# An antibody Fv against a ureidoglycine aminohydrolase cupin protein

The starting design is a 226-residue antibody Fv that sits mainly on the loops of its target, an (S)-ureidoglycine aminohydrolase cupin domain-containing protein from Pseudomonadota. No experiment stands behind these structures or binding outcomes; all are predictions.

Target: MTDASVSDISGIVDFAVATPELTHSKPAPDRLLAGTPEQKTRNFFSDSTGQFFAGTWESTPGKWRVRYAESEFCHILRGQVHIEDERGNGRTFQTGDSFVVPAGFIGTWHVKVPTLKLYAIFEAASK

Starting design: VH: QVQLVQSGAEVKKPGASVKVSCKASGYTFRDYDIHWVRQAPGQGLEWMGYIDPDTEKGKYNEKFKGKATMTSDTSASTAYMELSSLRSDDTAVYYCARESIIILRLKYWGQGTTVTVSS VL: DIVMTQSPSTLSASVGDRVTITCKASQSIDGAVAWYQQKPGKAPKLLISDGNKLQSGVPSRFSGSGSGTEFTLTISSLQPDDFATYFCQQRFSPPYTFGQGTKLEIK

Structure prediction before any mutation:
């Protein structure tokens, strides 16, 4: 039944009305660098190939190491994050900003204030 | 095309050591963690830990600290798990599996390596 | 460590049945649960991540639900290929513990 409806309007996921399950998380202890960030994710959509995801994510302040196997589109709905690479070069993104973290990126996320973002994530099936 | 291919079965005596390999292909090896999971005969799955091939560090289940050593060789796209001071209760199938730190799921697994410890 | 307790340990069912396997966590893990199918001599196969995210290639008769401490895997209409052992795993904090398994057998 759910497979048969993907081709019409009922297959479109409207973030304003959908009620995906809320998932709480925090960075793994070995990757945490500062603060006690607590994260909430609402994943509104996962495609049938398991490669594309879209939803919302929020975090309280903190800093942690990241390593991206996926490319992630981010749009900051509110808040502020600073992202640095391994050389210490970084950029701050804030409310209204959009950016992509490409696959292969290694560095840190530093959430400066409580932050909410929209995301879309793509994981290649193979190289 | 993503594949994890493990080394073959091992038969060891108590007190010996064994090193299991997990060769990865079809993806960028350093972008993913390699987890290790064991399954004793007739038993369930038991998480042992992971190795981060980018930092060459990992996280161990406390139960296996001192027993297991997880390493990697990025130039060979291979993860290793060494078990020391083998005892009969180390007899199990040992699996490797790949996981991103962004999307947490163990989707791709090796075929398993049977380690038998008998006197 | 977070203990994951599965029930039942063994479940006998017929083709076409609706079956439910339950996993209970010793503390809240919200939706941080994965479900696996394992057939004899084979590696586990991921069915569901994050409590309810069906993996690619997994039939839509499989579904996951639950939050907090209680989680279920449901097979809406059992097929011959579904007779296997099923495991839950918590993904909330290390060590990432598994449930003890549920063997689904043909009646």
């Amino acid at each position: 039944m759910t497979d048969a409806s993907v081709s019409d309007i009922s297959g479109i996921v409207d973030f304003a009305v959908a009620t995906p399950e809320l998932t709480h998380s925090k960075p793994a202890p070995d990757r945490l660098l500062a603060g006690t960030p607590e994260q909430k994710t609402r994943n509104f959509f996962s495609d049938s190939t398991g490669q594309f995801f879209a939803g919302t994510w929020e975090s309280t302040p903190g800093k942690w190491r990241v390593r991206y196997a996926e490319s992630e589109f981010c749009h900051i709905l509110r808040g502020q994050v600073h992202i640095e690479d391994e050389r210490g070069n970084g950029r701050t993104f804030q409310t209204g900003d959009s950016f992509v973290v490409p696959a292969g990126f290694i560095g840190t996320w530093h959430v400066k204030v409580p932050t909410l973002k929209l995301y879309a994530i793509f994981e290649a099936a193979s190289k | 095309q993503v594949q994890l291919v493990q080394s073959g079965a091992e038969v060891k005596k108590p007190g010996a050591s064994v090193k299991v390999s997990c060769k990865a292909s079809g993806y960028t090896f350093r972008d993913y963690d390699i987890h290790w999971v064991r399954q004793a005969p007739g038993q369930g799955l038991e998480w042992m830990g992971y190795i981060d091939p980018d930092t060459e560090k990992g996280k161990y289940n406390e139960k296996f600290k001192g027993k297991a050593t997880m390493t990697s060789d990025t130039s060979a796209s291979t993860a290793y798990m060494e078990l020391s001071s083998l005892r009969s209760d180390d007899t199990a199938v040992y699996y490797c599996a790949r996981e991103s730190i962004i999307i947490l799921r163990l989707k791709y697994w090796g075929q398993g390596t049977t380690v038998t410890v008998s006197s | 460590d977070i203990v994951m307790t599965q029930s039942p340990s063994t479940l006998s069912a017929s083709v076409g049945d609706r079956v439910t396997i339950t996993c209970k966590a010793s503390q809240s893990i919200d939706g941080a649960v994965a479900w696996y199918q394992q057939k004899p001599g084979k590696a586990p196969k991921l069915l569901i991540s994050d409590g309810n995210k069906l993996q690619s290639g997994v039939p839509s008769r499989f579904s996951g639900s639950g939050s907090g401490t209680e989680f279920t895997l449901t097979i809406s209409s059992l097929q011959p290929d579904d007779f296997a052992t099923y495991f839950c795993q918590q993904r909330f904090s290390p060590p990432y513990t598994f449930g003890q398994g549920t063997k689904l057998e043909i009646k």

Numbering is sequential along each chain, and binder residues are marked VH or VL.

VH supplies most of the interface. VH D33 and D52 form salt bridges with target R31 and R67, while VH R98 and R105 pair with target E123. In CDR-H3, VH S100 hydrogen-bonds to target E70, and VH I101, I102 and I103 lie against a patch that includes target F53, V66, Y68 and I121. VL reaches target H24, N43 and T49. Each mutant is compared with the incumbent, the best design so far.

## VH Y to N at position 50

Introduced into the binder, Y to N at VH position 50 gives a predicted affinity that is severely compromised. The CDR-H2 tyrosine hydrogen-bonds to target D30. Asparagine is also polar, but probably falls short of that partner and leaves the ring's space empty. The mutant cannot be placed reliably on the target, and the starting design stays.

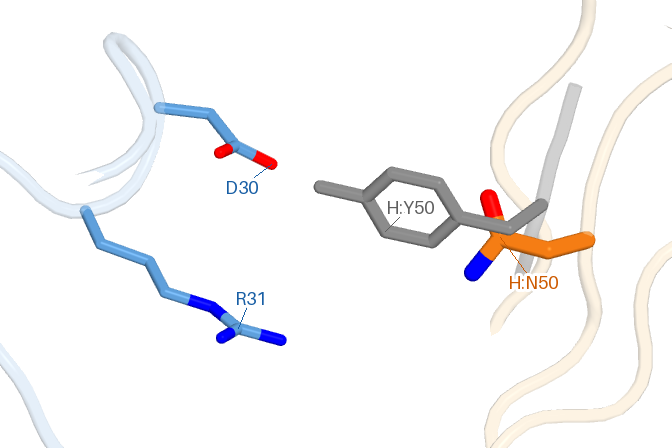
Y to N at VH position 50 beside target D30 and R31, with the old side chain gray, the new one orange and target residues blue. Dashes in these pictures mark polar contacts in a single prediction; the text goes by what most predictions agree on, which may be fewer bonds.

## VH D to L at position 31 and VL K to L at position 53

For D to L at VH position 31 with K to L at VL position 53, the predicted outcome is a gain of affinity. In CDR-H1, VH L31 keeps the backbone hydrogen bond to target R67 and the packing against A69, and additionally reaches target G104. In CDR-L2, VL L53 rests against target N43 as the lysine did. Elsewhere, VL D30 gains a backbone-to-backbone hydrogen bond with target H24.

Neither replaced residue had a salt bridge to the target, so leucine plausibly offers packing at little cost, though neither substitution can be credited alone. Both are carried forward.

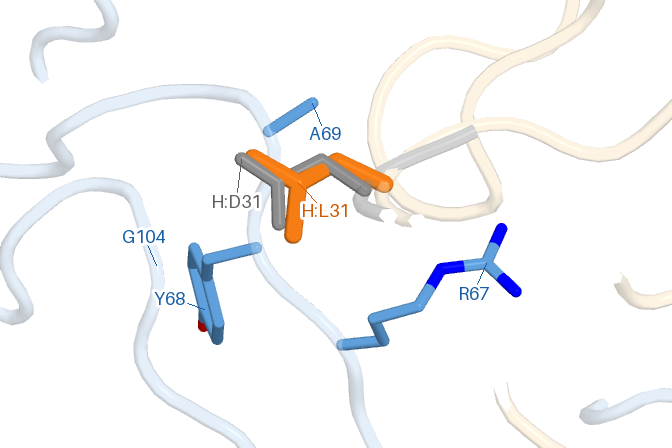
D to L at VH position 31, with target R67, Y68, A69 and G104.

## VH P to L at position 53 and VL P to L at position 94

With P to L at both VH position 53 and VL position 94, the binder is expected to fall far short of the incumbent. Either residue at VH position 53 only grazes target R67. In CDR-L3, VL P94 packs against target P29, a contact leucine does not sustain.

New hydrogen bonds form to target R67 and E21, but VH I103 loses target I121, VL D30 loses its backbone bond, and VH D52 approaches the like-charged target D30. Such scattered changes suggest that one or both prolines hold a loop in shape. Both prolines stay.

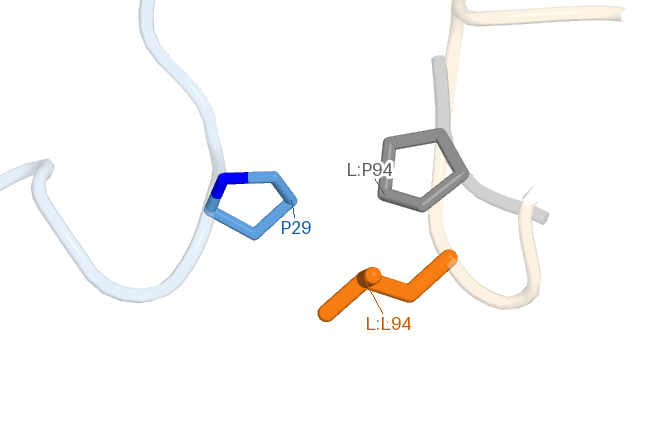
P to L at VL position 94, with target P29.

## VH Y to L at position 27 and D to E at position 54

Given Y to L at VH position 27 and D to E at VH position 54, expected binding is greatly diminished. VH Y27 only brushes target K127, although its ring may support CDR-H1. VH D54, in CDR-H2, forms a salt bridge with target R65 close to target E86, where a longer acid might worsen the balance of attraction and repulsion. No dependable complex emerges to test either idea, and the pair is dropped.

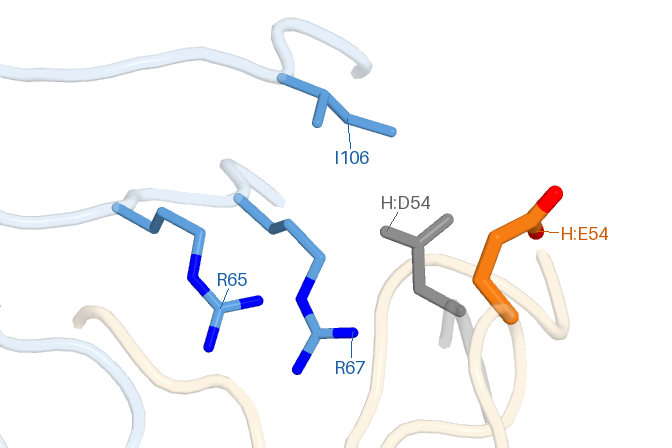
D to E at VH position 54, with target R65, R67 and I106.

## VL D to L at position 30

For D to L at VL position 30, the computed call is weaker binding. Leucine at this CDR-L1 site still lies against target H24, but the bond between their backbones disappears. Aspartate may favor a loop conformation that aligns those backbones, and it is retained.

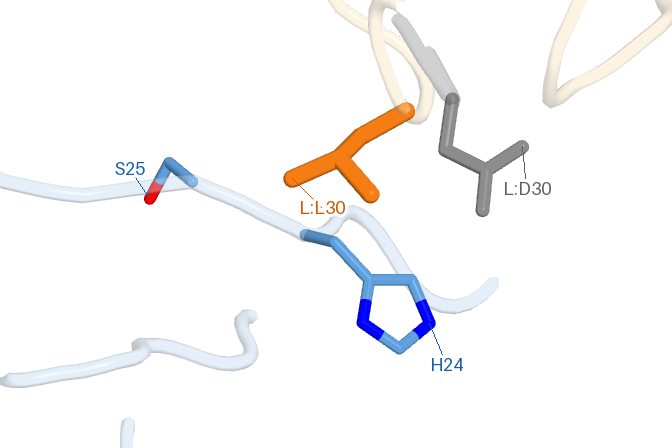
D to L at VL position 30 near target H24 and S25, with the old binder laid onto the new pose.

## VL D to S at position 30 and L to R at position 53

Introduced together, D to S at VL position 30 and L to R at VL position 53 lower the predicted affinity. VL S30 trades the backbone-to-backbone bond for hydrogen bonds to target H24 and the backbone of target L22. VL R53 adds bonds to target S46 and the backbone of target N43, and VH Y50 gains packing against target R31.

These contacts do not readily explain the loss; perhaps the new bonds fail to repay the cost of displacing water. The incumbent stands.

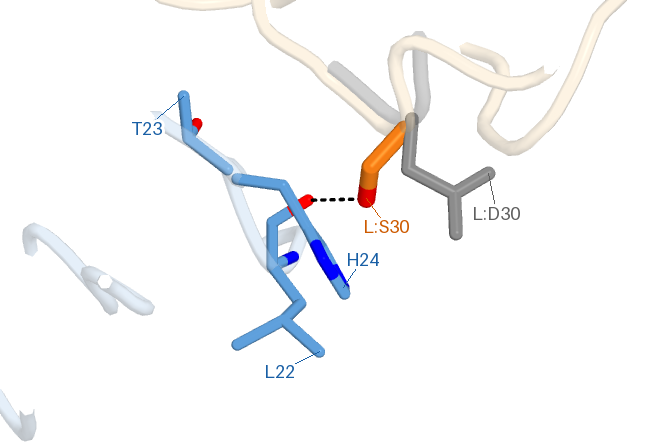
D to S at VL position 30, with target L22, T23 and H24.

## VH R to Q at position 30

For R to Q at VH position 30, the predicted outcome is a large loss of affinity. This CDR-H1 arginine only skims target R67 and I106, yet the mutant has no trustworthy placement. Such light contact leaves the result unexplained, and arginine stays.

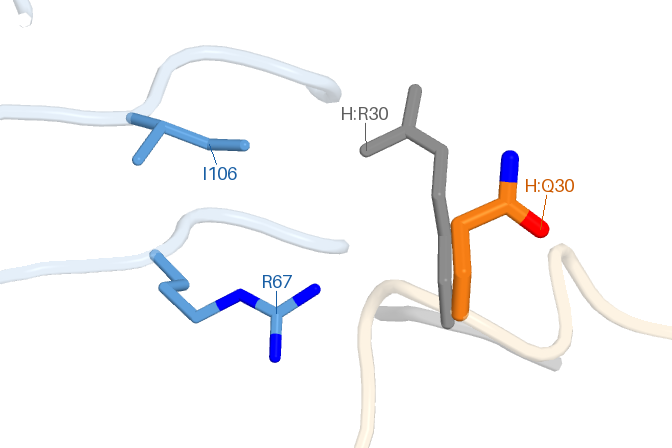
R to Q at VH position 30, with target R67 and I106.

## VL S to Y at position 93

With S to Y at VL position 93, the binder is predicted to outbind the incumbent. The CDR-L3 serine makes no lasting contact, whereas tyrosine packs against target K26 and P29. An aromatic ring suits both a lysine's hydrocarbon stem and a proline's ring, so the gain likely comes from covering surface that serine cannot reach. This mutant becomes the incumbent.

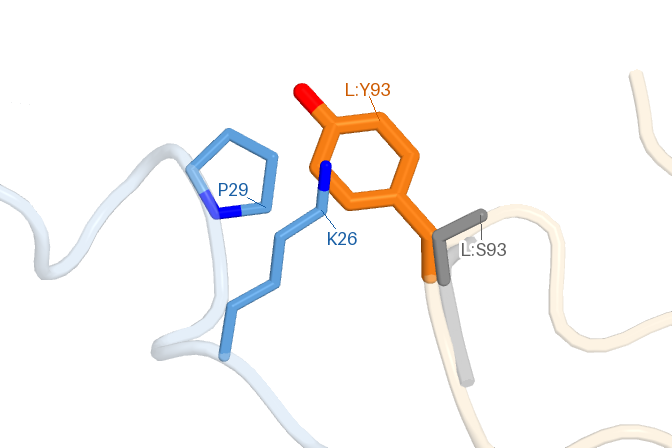
S to Y at VL position 93, with target K26 and P29.

## VL A to K at position 32 and Q to L at position 55

Given A to K at VL position 32 and Q to L at VL position 55, modelled binding is sharply diminished. VL A32, in CDR-L1, lightly touches target T23 and H24, while VL Q55, in CDR-L2, has no persistent target partner. Lysine may crowd the interface, but the mutant's binding mode is uncertain and either change could be responsible. Neither is kept.

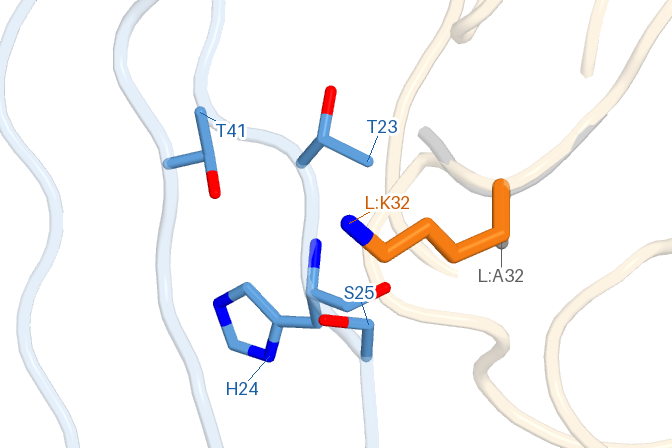
A to K at VL position 32 near target T23, H24, S25 and T41, with the mutant laid onto the earlier design's pose.

## VH I to V at position 101 and I to M at position 102

For I to V at VH position 101 with I to M at VH position 102, the prediction is weaker binding. VH I101 packs against target R31, V66 and R67, while the shorter valine scarcely reaches the two arginines. VH M102 keeps target Y68 and E70 and adds I121.

Farther away, VH G26 loses its backbone bond to target K127. VL D30 shifts its packing from target H24 to T23, bonds differently to H24 and nears the like-charged target E21. The methionine's extra reach apparently cannot offset all this, and both isoleucines stay.

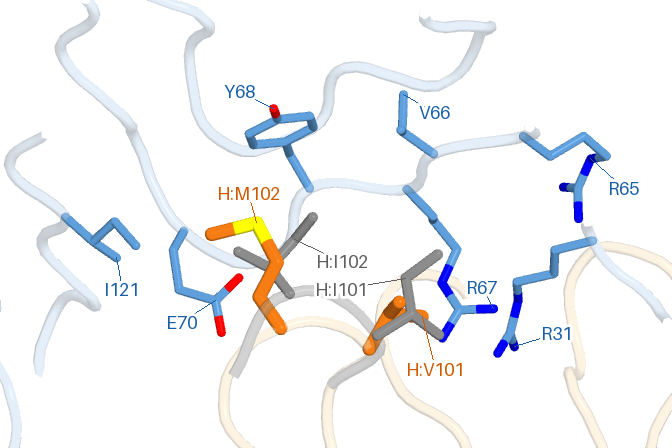
I to V at VH position 101 and I to M at VH position 102, with target R31, R65, V66, R67, Y68, E70 and I121.

## VL G to S at position 31

Introduced into the binder, G to S at VL position 31 gives a much poorer predicted affinity. This CDR-L1 glycine just meets target L22 and T23, and with serine no convincing complex is found. The loop may need a backbone shape that favors glycine, or lack room for a side chain. Glycine remains.

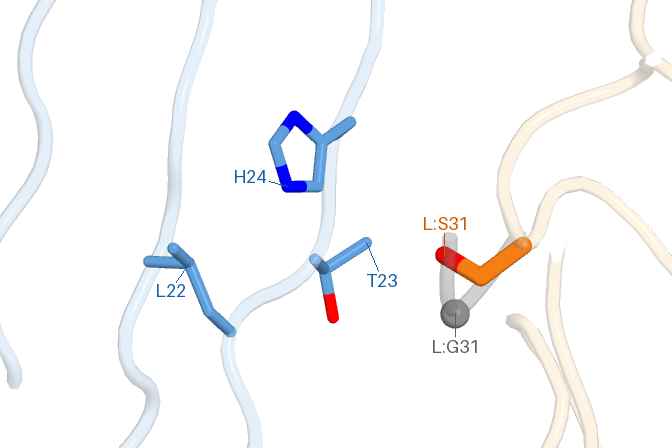
G to S at VL position 31, with target L22, T23 and H24.

## VH K to T at position 57

For K to T at VH position 57, the predicted outcome is a loss of affinity. Neither residue at this CDR-H2 site engages the target steadily, so contacts offer no explanation. Lysine is kept.

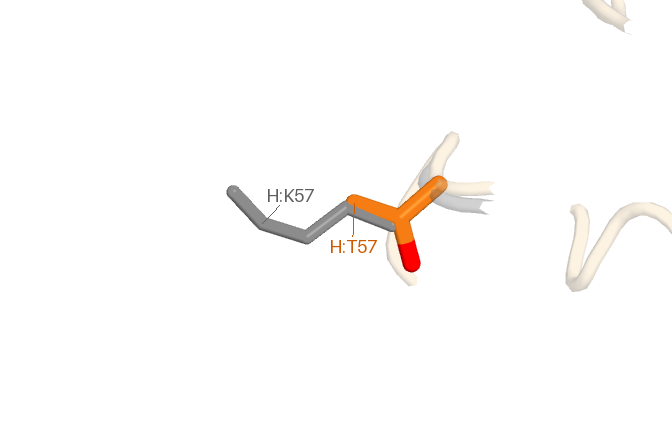
K to T at VH position 57, with no target residue near enough to draw.

## VH S to I at position 100

As long as it carries S to I at VH position 100, the binder is expected to trail the incumbent badly. Isoleucine lacks a hydroxyl to bond with target E70 and would put nonpolar bulk beside that acid. This is a plausible cause, though the mutant yields no reliable structure. Serine stays.

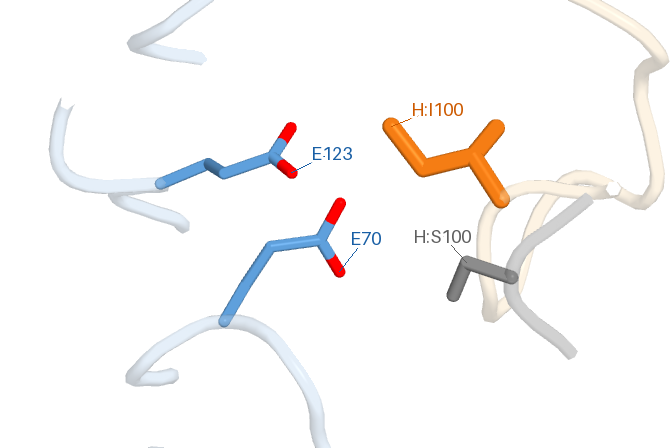
S to I at VH position 100, with target E70 and E123.

## VH R to I at position 30 and VL D to L at position 30

Given R to I at VH position 30 and D to L at VL position 30, expected binding is far weaker. VH R30 grazes target R67, G104 and I106, and isoleucine grazes only R67. VL L30 again loses the backbone bond to target H24, and VL F92 loses its packing against target S25.

The VL substitution alone cost less in an earlier incumbent, which suggests that removing the arginine adds harm, consistent with the glutamine mutant. The pair is discarded.

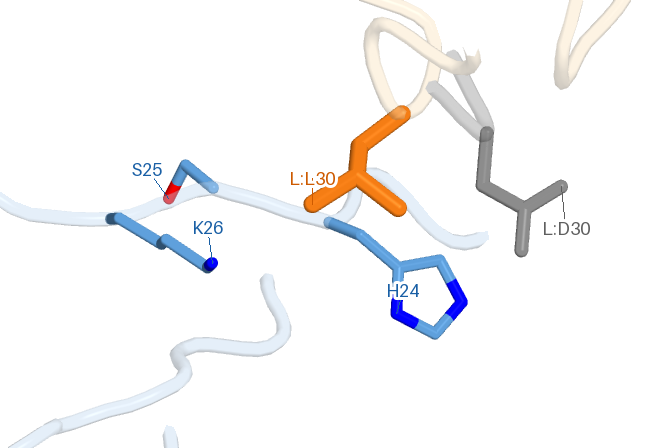
D to L at VL position 30, with target H24, S25 and K26.

## The final design and what the target wants

The best design combines D to L at VH position 31, K to L at VL position 53 and S to Y at VL position 93. Its interface is modelled with confidence, and it is predicted to bind far better than the start.

Final design: VH: QVQLVQSGAEVKKPGASVKVSCKASGYTFRLYDIHWVRQAPGQGLEWMGYIDPDTEKGKYNEKFKGKATMTSDTSASTAYMELSSLRSDDTAVYYCARESIIILRLKYWGQGTTVTVSS VL: DIVMTQSPSTLSASVGDRVTITCKASQSIDGAVAWYQQKPGKAPKLLISDGNLLQSGVPSRFSGSGSGTEFTLTISSLQPDDFATYFCQQRFYPPYTFGQGTKLEIK

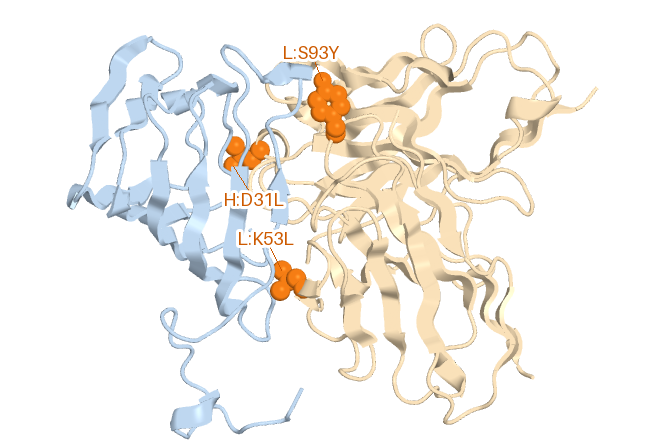
The whole final complex, with the target pale blue, the binder pale orange and side chains that differ from the start as orange spheres.

The predictions favor an interface built on paired charges: acids at VH 33, 52 and 54 facing the target's R31, R65 and R67 cluster, and arginines at VH 98 and 105 facing target E123. Around these, they favor tyrosine at VH 50 for target D30, a small hydroxyl side chain at VH 100 for target E70, and isoleucines at VH 101 to 103 for packing. Added nonpolar surface is favored as an aromatic ring at VL 93 and as leucines at VH 31 and VL 53, which were introduced only together.

The predictions argue against replacing VL D30 or G31 beside target L22 to H24, or VH R30 or K57, despite the latter pair's scant contact. With less certainty about the individual substitutions, they also discourage removing the prolines at VH 53 and VL 94, lengthening VH D54, shortening VH I101 or enlarging VL A32.